A binder for this site had to cover exposed hydrophobic side chains on a helix and the loop after it, while also accommodating the charged groups and bare backbone around them. The target was a T2SS/T4P/T4SS family ATPase from Staphylococcus carnosus, possibly just one domain of it, and the binder was a helical miniprotein of 82 residues. All structures and outcomes here were computed, so experiments might show different effects on binding.

Target sequence: MKRLLDTILTDAISKNVSDIHFIPIEKEVIIKFRIHDDLINYDNIEILTYLKLLTFMKFQAVLDVSNYHQAQSGQTTFKHQKLYNLRVSTLPLSLGIESCVIRLSPQYFYQDTDRDGPKHFYHLMNKKQGLILFTGPTGVL

Starting design: SERRRRLYVYRRMRDIYRSDDPAERRAIYEELAALFRDDAELADLLRRHLDAVNDGDGDDEAFDIFARFVPALPRAERRAAQ

Predicted complex (target, then binder):
């Protein structure tokens, strides 16, 4: 499962994919990549392979692996050249089957040398991107 | 709640799987083993999970043991509640 997921994530990163969709249809699961406004087919896998992969994704994102009845969302990280934040979201369908979406975003530290007075100020800001928005005109985001 | 405890246990098993430090793996394992010392099935699965992670011969064996642990934990909780 680790190698399969790593392959999918690495391929998604190489194509600048923002979201990976796992869409179960009967005995197979369609994997689609979102690139900007387009949702393109990447691959299909068998449902039994997906059920193992889904449990592995829940394991990595610290979701309740025994819950198939409620939508869940959690986070993990993946390193490929740089560190990515992965948001794993599951949505129950029917008969204990779930769809899944992985949202990828680069994890980074915002550094602005114009604001590089005491560096501990940037540590105090380093929680979410939203906290950065209250800084000066050039760094107003 | 039993759900919150399950999530904690699954998270700590993931921490064993992701750790590169054998001493850290062992410390987490001992924490979990203390929780389940009276359940032979869960105790055996936890030990085998640690051994598979430490062996390092495949990423799937440790996860396959975890996948067996997942349904076993709520079954053990129901037994303890009777």
């Amino acid at each position: 499962m680790k190698r399969l997921l790593d392959t999918i994530l690495t391929d998604a990163i190489s194509k600048n994919v923002s979201d990976i969709h796992f869409i179960p249809i009967e005995k197979e699961v369609i994997i689609k990549f979102r690139i900007h406004d387009d949702l393109i087919n990447y691959d299909n896998i068998e449902i039994l392979t997906y059920l193992k992969l889904l449990t592995f994704m829940k394991f990595q994102a610290v979701l309740d692996v025994s819950n198939y009845h409620q939508a869940q969302s959690g986070q993990t990280t993946f390193k490929h050249q740089k560190l990515y934040n992965l948001r794993v979201s599951t949505l129950p369908l029917s008969l204990g089957i779930e769809s899944c979406v992985i949202r990828l975003s680069p994890q980074y530290f915002y550094q602005d040398t114009d604001r590089d007075g005491p560096k501990h100020f940037y540590h105090l800001m380093n929680k979410k991107q939203g906290l950065i928005l209250f800084t000066g005109p050039t760094g107003v985001l | 709640s039993e759900r919150r405890r399950r999530l904690y246990v699954y998270r700590r098993m993931r921490d064993i799987y992701r750790s590169d430090d054998p001493a850290e793996r062992r410390a987490i394992y001992e924490e979990l083993a203390a929780l389940f010392r009276d359940d032979a099935e869960l105790a055996d699965l936890l030990r085998r999970h640690l051994d598979a992670v430490n062996d390092g011969d495949g990423d799937d064996e440790a996860f396959d043991i975890f996948a067996r642990f997942v349904p076993a934990l709520p079954r053990a909780e129901r037994r303890a509640a009777q």

At the start, binder helices 1 and 4 formed the interface. Binder R14, Y17, F63 and F66 surrounded target F59, while binder L7, R11 and V70 lay along the loop from target V62 to V65. Each round mutated the running best and was compared with it.

## Round 1

Changing R to E at position 3 and V to A at position 70 gave a poorer predicted binder, with no reliable placement on the target. Binder R3 had grazed target D64, and binder V70 had rested against target V65. Charge repulsion or lost hydrophobic contact could each have been responsible.

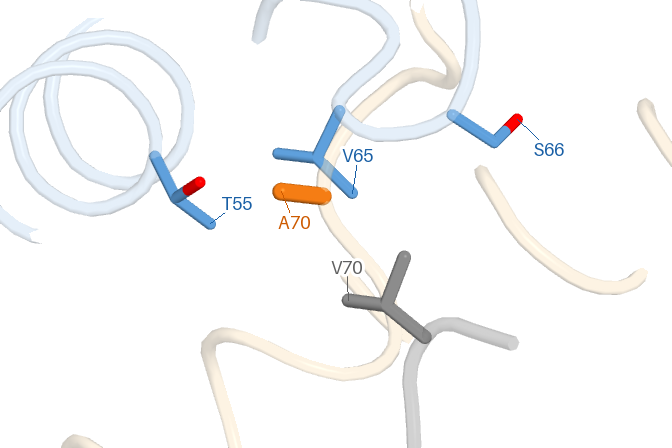
V to A at position 70, overlaid on the earlier pose near target T55, V65 and S66, with the old side chain gray, the new one orange and target residues blue. Only one of the repeated predictions is pictured each time, with dashes for its possible hydrogen bonds; the text goes by what most predictions agree on, which may be fewer bonds.

## Round 2

The calculation strongly favored Y to Q at position 10, which became the running best. The tyrosine, in helix 1, had only brushed target V65 and S66. Glutamine lay against V65 and hydrogen-bonded to the backbone of target L63 and V65, suggesting that a slim amide suited the loop's exposed peptide groups. Binder R6 also gained a salt bridge to target D64, and binder R14 a hydrogen bond to target T76.

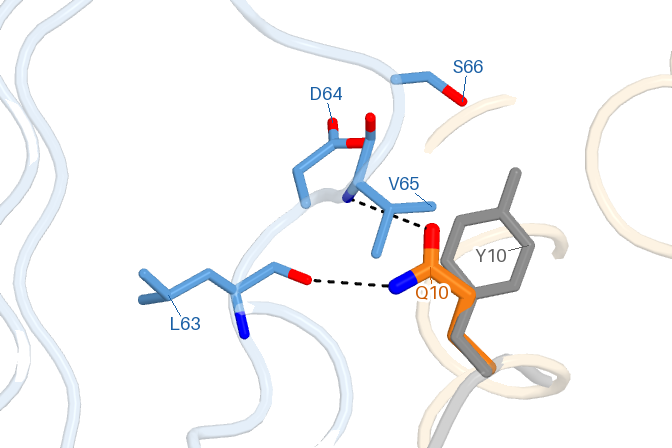
Y to Q at position 10, beside target L63, D64, V65 and S66.

## Round 3

E to I at position 2 with L to M at position 7 made a better predicted binder, and both were kept. Position 2 had no lasting target contact either way. Binder L7 had touched target D64, and the longer, flexible methionine reached target V62 as well. That may have helped, though neither mutation was tested alone.

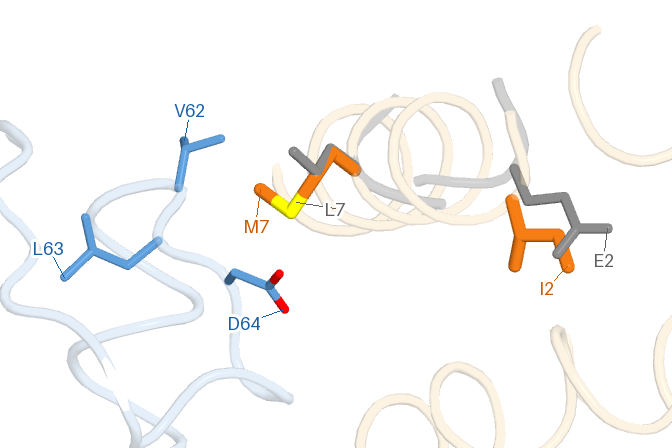
L to M at position 7 and E to I at position 2, with the old binder overlaid on the new pose and target V62, L63 and D64 shown.

## Round 4

R to F at position 18 was disfavored by the calculation. The arginine, in helix 1, had hydrogen-bonded to target Q60 and T77, whereas the ring leaned on target F59 and Q60. Binder Y17 also replaced binder D59 against target K2. In this setting, the new packing apparently did not repay the lost hydrogen bonds.

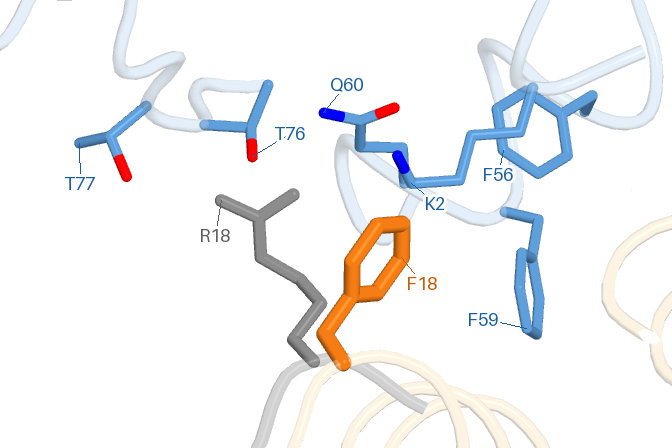
R to F at position 18, among target F56, F59, Q60, T76 and T77.

## Round 5

A far poorer predicted binder came from M to K at position 7 and D to Y at position 60. Binder M7 had contacted target V62 and D64, and binder D60 had hydrogen-bonded to the backbone of target M1. The variant had no dependable pose, leaving unclear whether the new charge or the bulky ring was at fault.

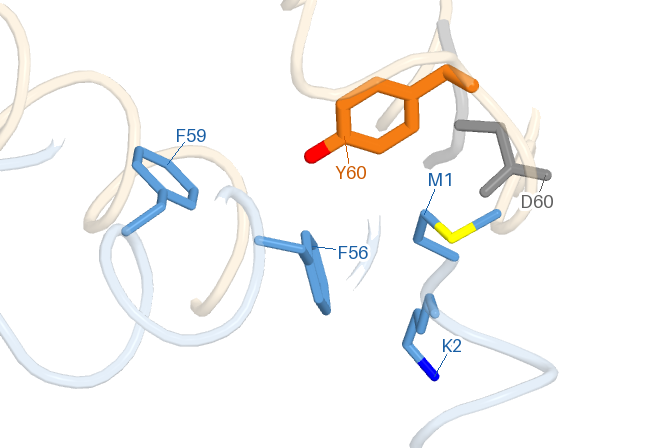
D to Y at position 60, near target M1, K2, F56 and F59.

## Round 6

On its own, R to Q at position 14 was strongly disfavored, and the model could not place the binder with confidence. The arginine had stretched across target F59, Q60 and V62 and hydrogen-bonded to the Q60 backbone and to T76. Glutamine, shorter and uncharged, probably could not do both jobs.

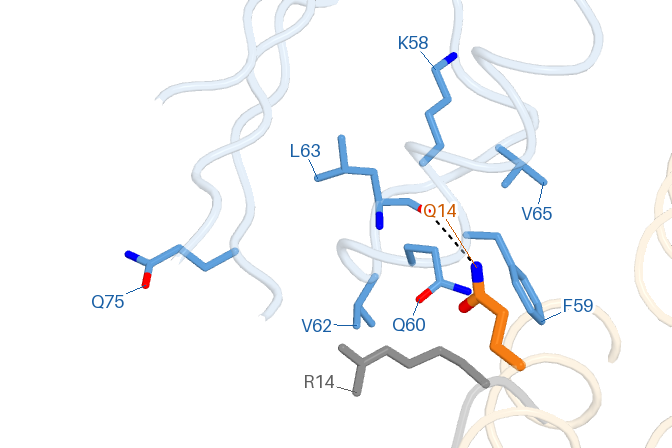
R to Q at position 14, near target F59, Q60 and V62.

## Round 7

M to F at position 7 and R to L at position 14 produced a much poorer predicted binder with an uncertain pose. Leucine could offer hydrophobic surface but not the arginine's hydrogen bonds to target Q60 and T76. A rigid ring might also have fitted badly where methionine had met target V62 and D64.

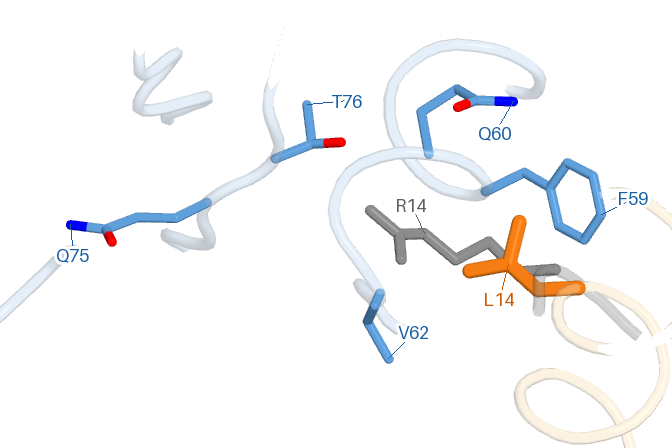
R to L at position 14, facing target F59, Q60, V62 and T76.

## Round 8

The calculation also strongly disfavored R to A at position 14, finding no convincing complex. Alanine removed both the long chain that covered target F59, Q60 and V62 and the hydrogen-bonding tip. Since it was too small to clash, the result pointed to the loss of arginine itself.

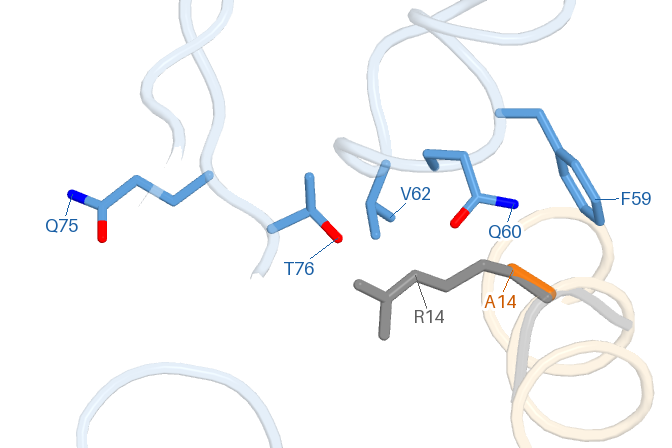
R to A at position 14, opposite target F59, Q60, V62 and T76.

## Round 9

With Y to I at position 17 and F to W at position 63, the design was a far poorer predicted binder and lacked a trustworthy pose. Both original rings had lain against target F56 and F59, and binder F63 had also met target M1 and T55. Isoleucine may have left a gap, or tryptophan may have crowded the patch.

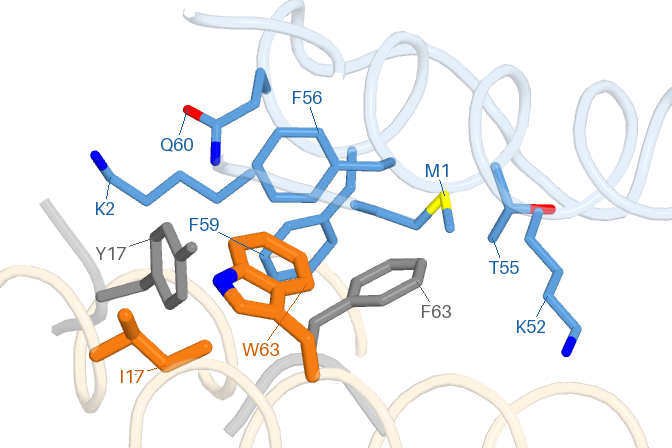
Y to I at position 17 and F to W at position 63, around target M1, T55, F56 and F59.

## Round 10

R to Q at position 18 and V to A at position 70 left predicted binding about level, so the running best stayed. Glutamine kept a hydrogen bond to target Q60 and exchanged target T77 for T76, while alanine only skimmed target V65. The binder shifted, gaining hydrogen bonds to target S66 and the K58 backbone but loosening contacts at binder Q10 and R14. That alanine was tolerated here cast suspicion on the charge reversal in round 1, although the backgrounds differed.

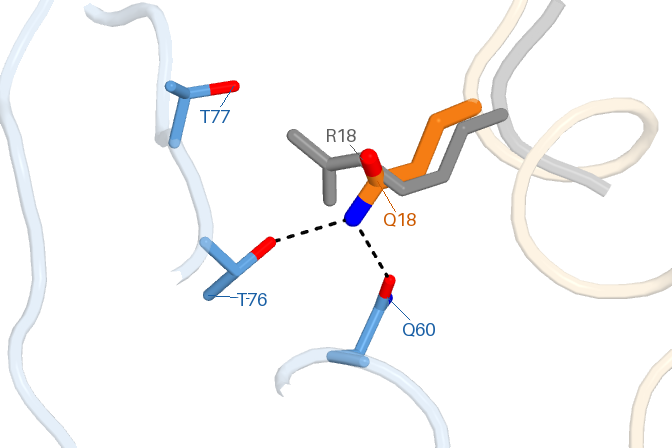
R to Q at position 18, beside target Q60, T76 and T77.

## Round 11

Together, R to M at position 18 and D to N at position 60 were heavily disfavored. Methionine lost the arginine's hydrogen bonds and scarcely reached target Q60, T76 and T77. Asparagine kept the bond to the backbone of target M1 and added that of K2, but gave up a negative charge beside a basic stretch of the target. Either loss could have mattered.

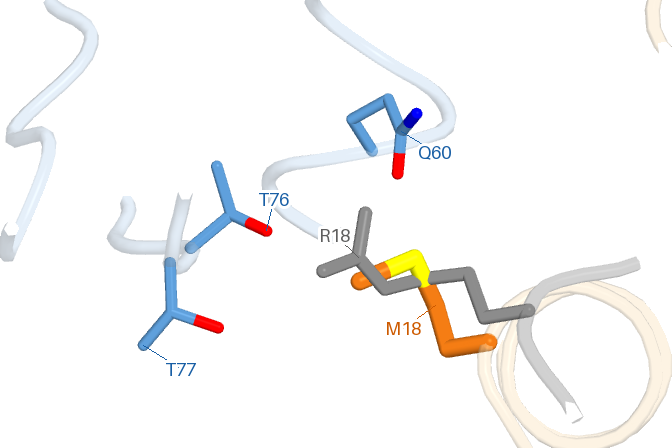
R to M at position 18, near target Q60, T76 and T77.

## Round 12

F to L at position 63 yielded a much poorer predicted binder. Leucine still touched target M1 and F56 but lost target T55 and F59, and the binder moved. Hydrophobicity alone seemed insufficient at this helix 4 position, where the broad ring had spanned the patch.

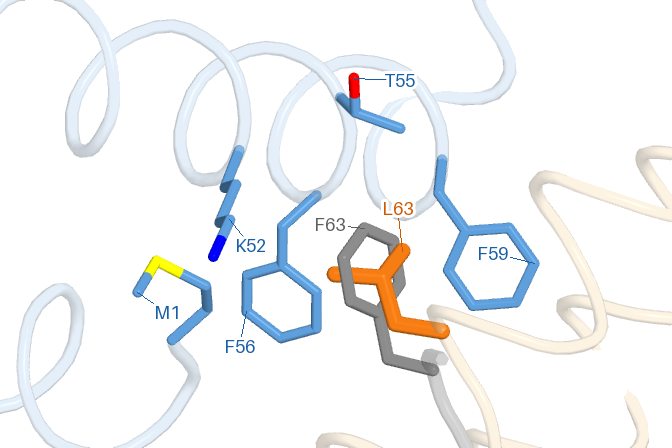
F to L at position 63, against target M1, T55, F56 and F59.

## Round 13

The calculation sharply disfavored Q to E at position 10, and no reliable pose emerged. Glutamine had hydrogen-bonded to the backbone of target L63 and rested on target V65. Glutamate has nearly the same shape, but it cannot donate to a backbone carbonyl, and its charge was probably unwelcome near target D64.

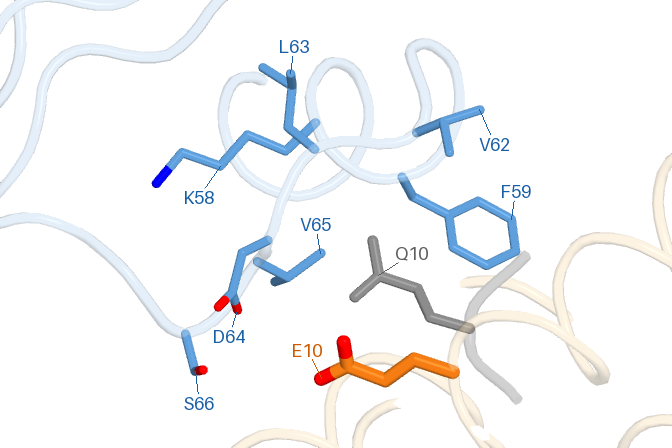
Q to E at position 10, by target L63, D64 and V65.

## Round 14

D to A at position 44 plus P to L at position 74 gave a better predicted binder and the new running best. Position 44, in helix 3, stayed clear of the target, and leucine in helix 4 made only a glancing new contact with target S66. The contacts did not explain the gain, though both new residues generally suit helices better than the old ones.

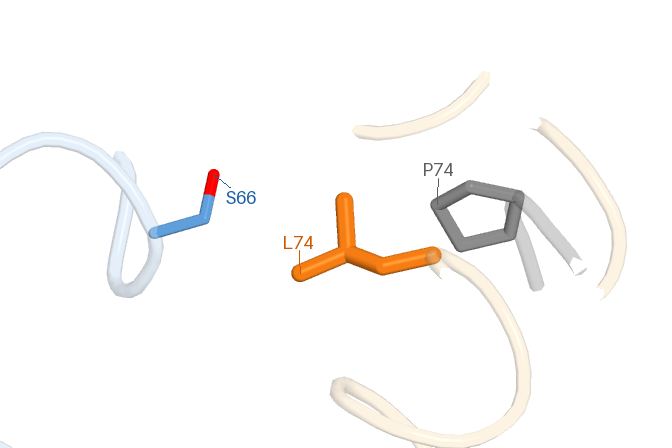
P to L at position 74, near target S66.

## Round 15

R to Y at position 11 combined with R to G at position 14 was strongly disfavored, leaving the pose in doubt. Binder R11 had lain against target V62. Glycine removed the R14 side chain and its contacts with target F59, Q60, V62 and T76. Given rounds 6 and 8, that probably sufficed, so little was learned about the tyrosine.

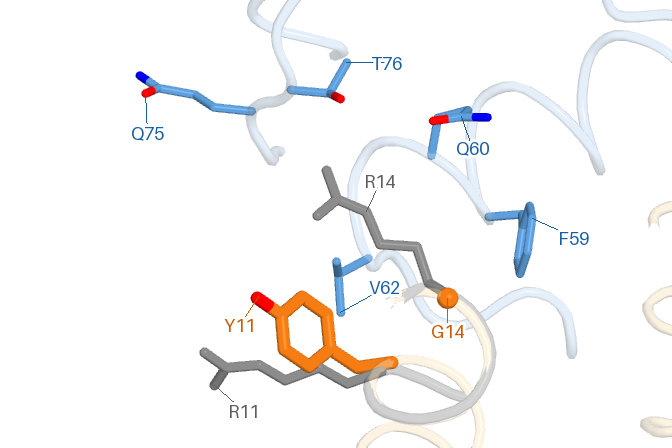
R to Y at position 11 and R to G at position 14, overlaid on the earlier pose near target F59, Q60, V62 and T76.

## Round 16

Mutating R to W at position 18 and D to S at position 59 made a far poorer predicted binder. Tryptophan gave up hydrogen bonds to target Q60, T76 and T77 and merely grazed T77. Serine lost the aspartate's contact with target K2, and binder R14 no longer rested on target Q60. Nothing evident made up for these losses.

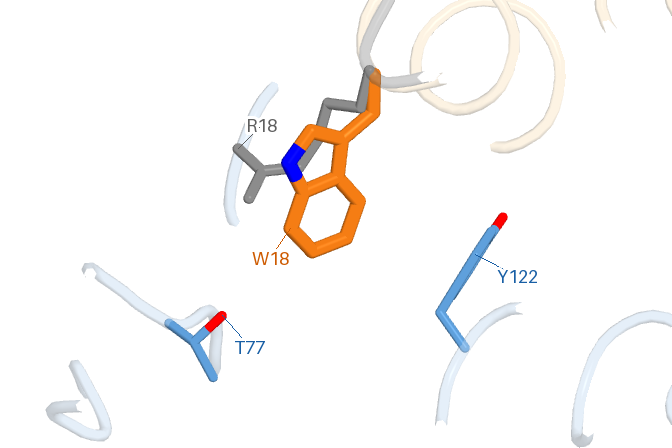
R to W at position 18, with the old binder overlaid on the new pose and target T77 and Y122 shown.

## Round 17

R to H at position 18 with F to G at position 66 was heavily disfavored by the calculation. Histidine retained hydrogen bonding only to target Q60. Binder F66 had covered target F59 and V65, whereas glycine hardly touched F59 and may have weakened helix 4. Binder Q10 and M13 came against target F59, but binder Y17 left it, and binder R14 lost its bond to target T76.

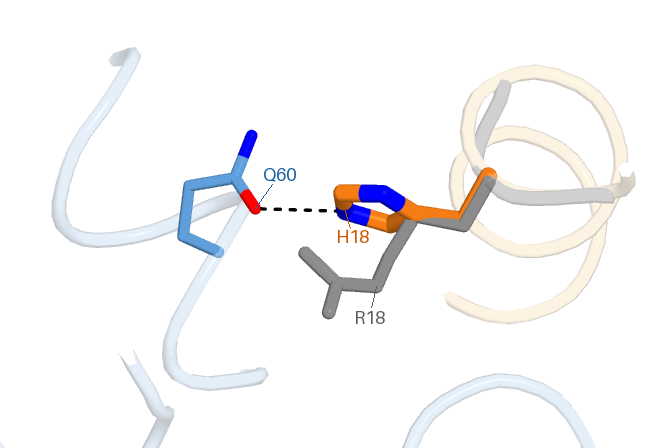
R to H at position 18, beside target Q60, with the old binder overlaid on the new pose.

## Round 18

The calculation favored R to F at position 18 together with A to L at position 67, and both were kept. Phenylalanine traded the arginine's hydrogen bonds for packing against target F56, F59 and Q60. Leucine reached target K52 and T55, where alanine had made no steady contact. Binder F63 also gained target K52, and binder Y17 again displaced binder D59 at target K2.

Because the same phenylalanine had been disfavored in round 4, the leucine plausibly tipped the balance by widening the hydrophobic contact. It was never tested alone, however, and the round 14 mutations were now present too.

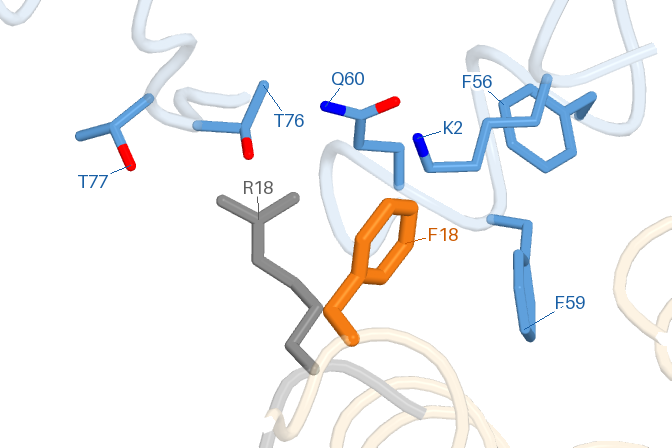
R to F at position 18, among target K2, F56, F59, Q60, T76 and T77.

## Round 19

In this new background, F to L at position 63 gave a far poorer predicted binder. Leucine held target M1 and F56 but lost K52, T55 and F59, and binder L67 slipped off target K52. New contacts from binder R6 and L74 to target S66 did not compensate, reinforcing the case for the ring.

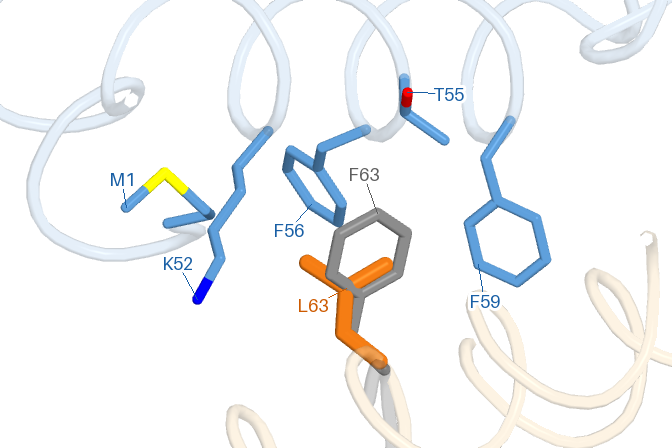
F to L at position 63, with target M1, K52, T55, F56 and F59.

## The overall best

The round 18 design finished as a far better predicted binder than the start, with a confidently modelled interface. It carried I2, M7, Q10, F18, A44, L67 and L74.

Final design: SIRRRRMYVQRRMRDIYFSDDPAERRAIYEELAALFRDDAELAALLRRHLDAVNDGDGDDEAFDIFLRFVPALLRAERRAAQ

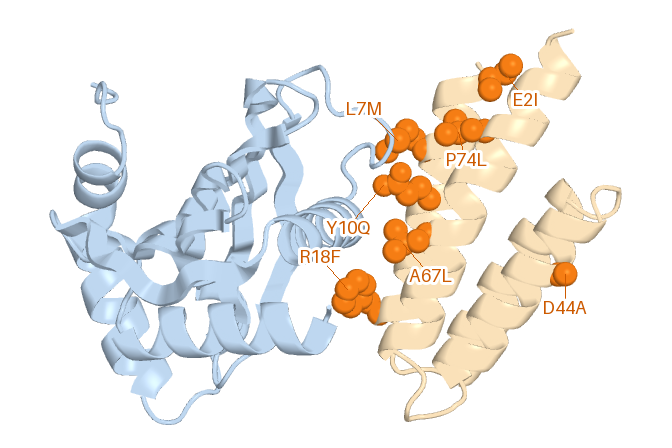
The final complex, with the target pale blue, the binder pale orange and side chains that differ from the start as orange spheres.

## What this target wanted

The predictions favored a hydrophobic cover over target F56 and F59, built from binder Y17, F18, F63 and F66 and extended toward target K52 and T55 by binder L67. Phenylalanine at position 63 had the clearest support, while phenylalanine at 18 was favored only alongside L67.

Beside that cover, they favored a neutral amide at binder position 10 for the loop backbone, and arginine at 14 to lie across target F59 and Q60 while hydrogen-bonding. Binder M7, R11 and V70 lined the loop. Complementary charges ringed the final model: binder R3 and R6 paired with target D64, binder D60 with target R3, and binder D64 with target K52.

The calculation argued most clearly against replacing binder R14, shrinking binder F63, or putting an acid at position 10 near target D64.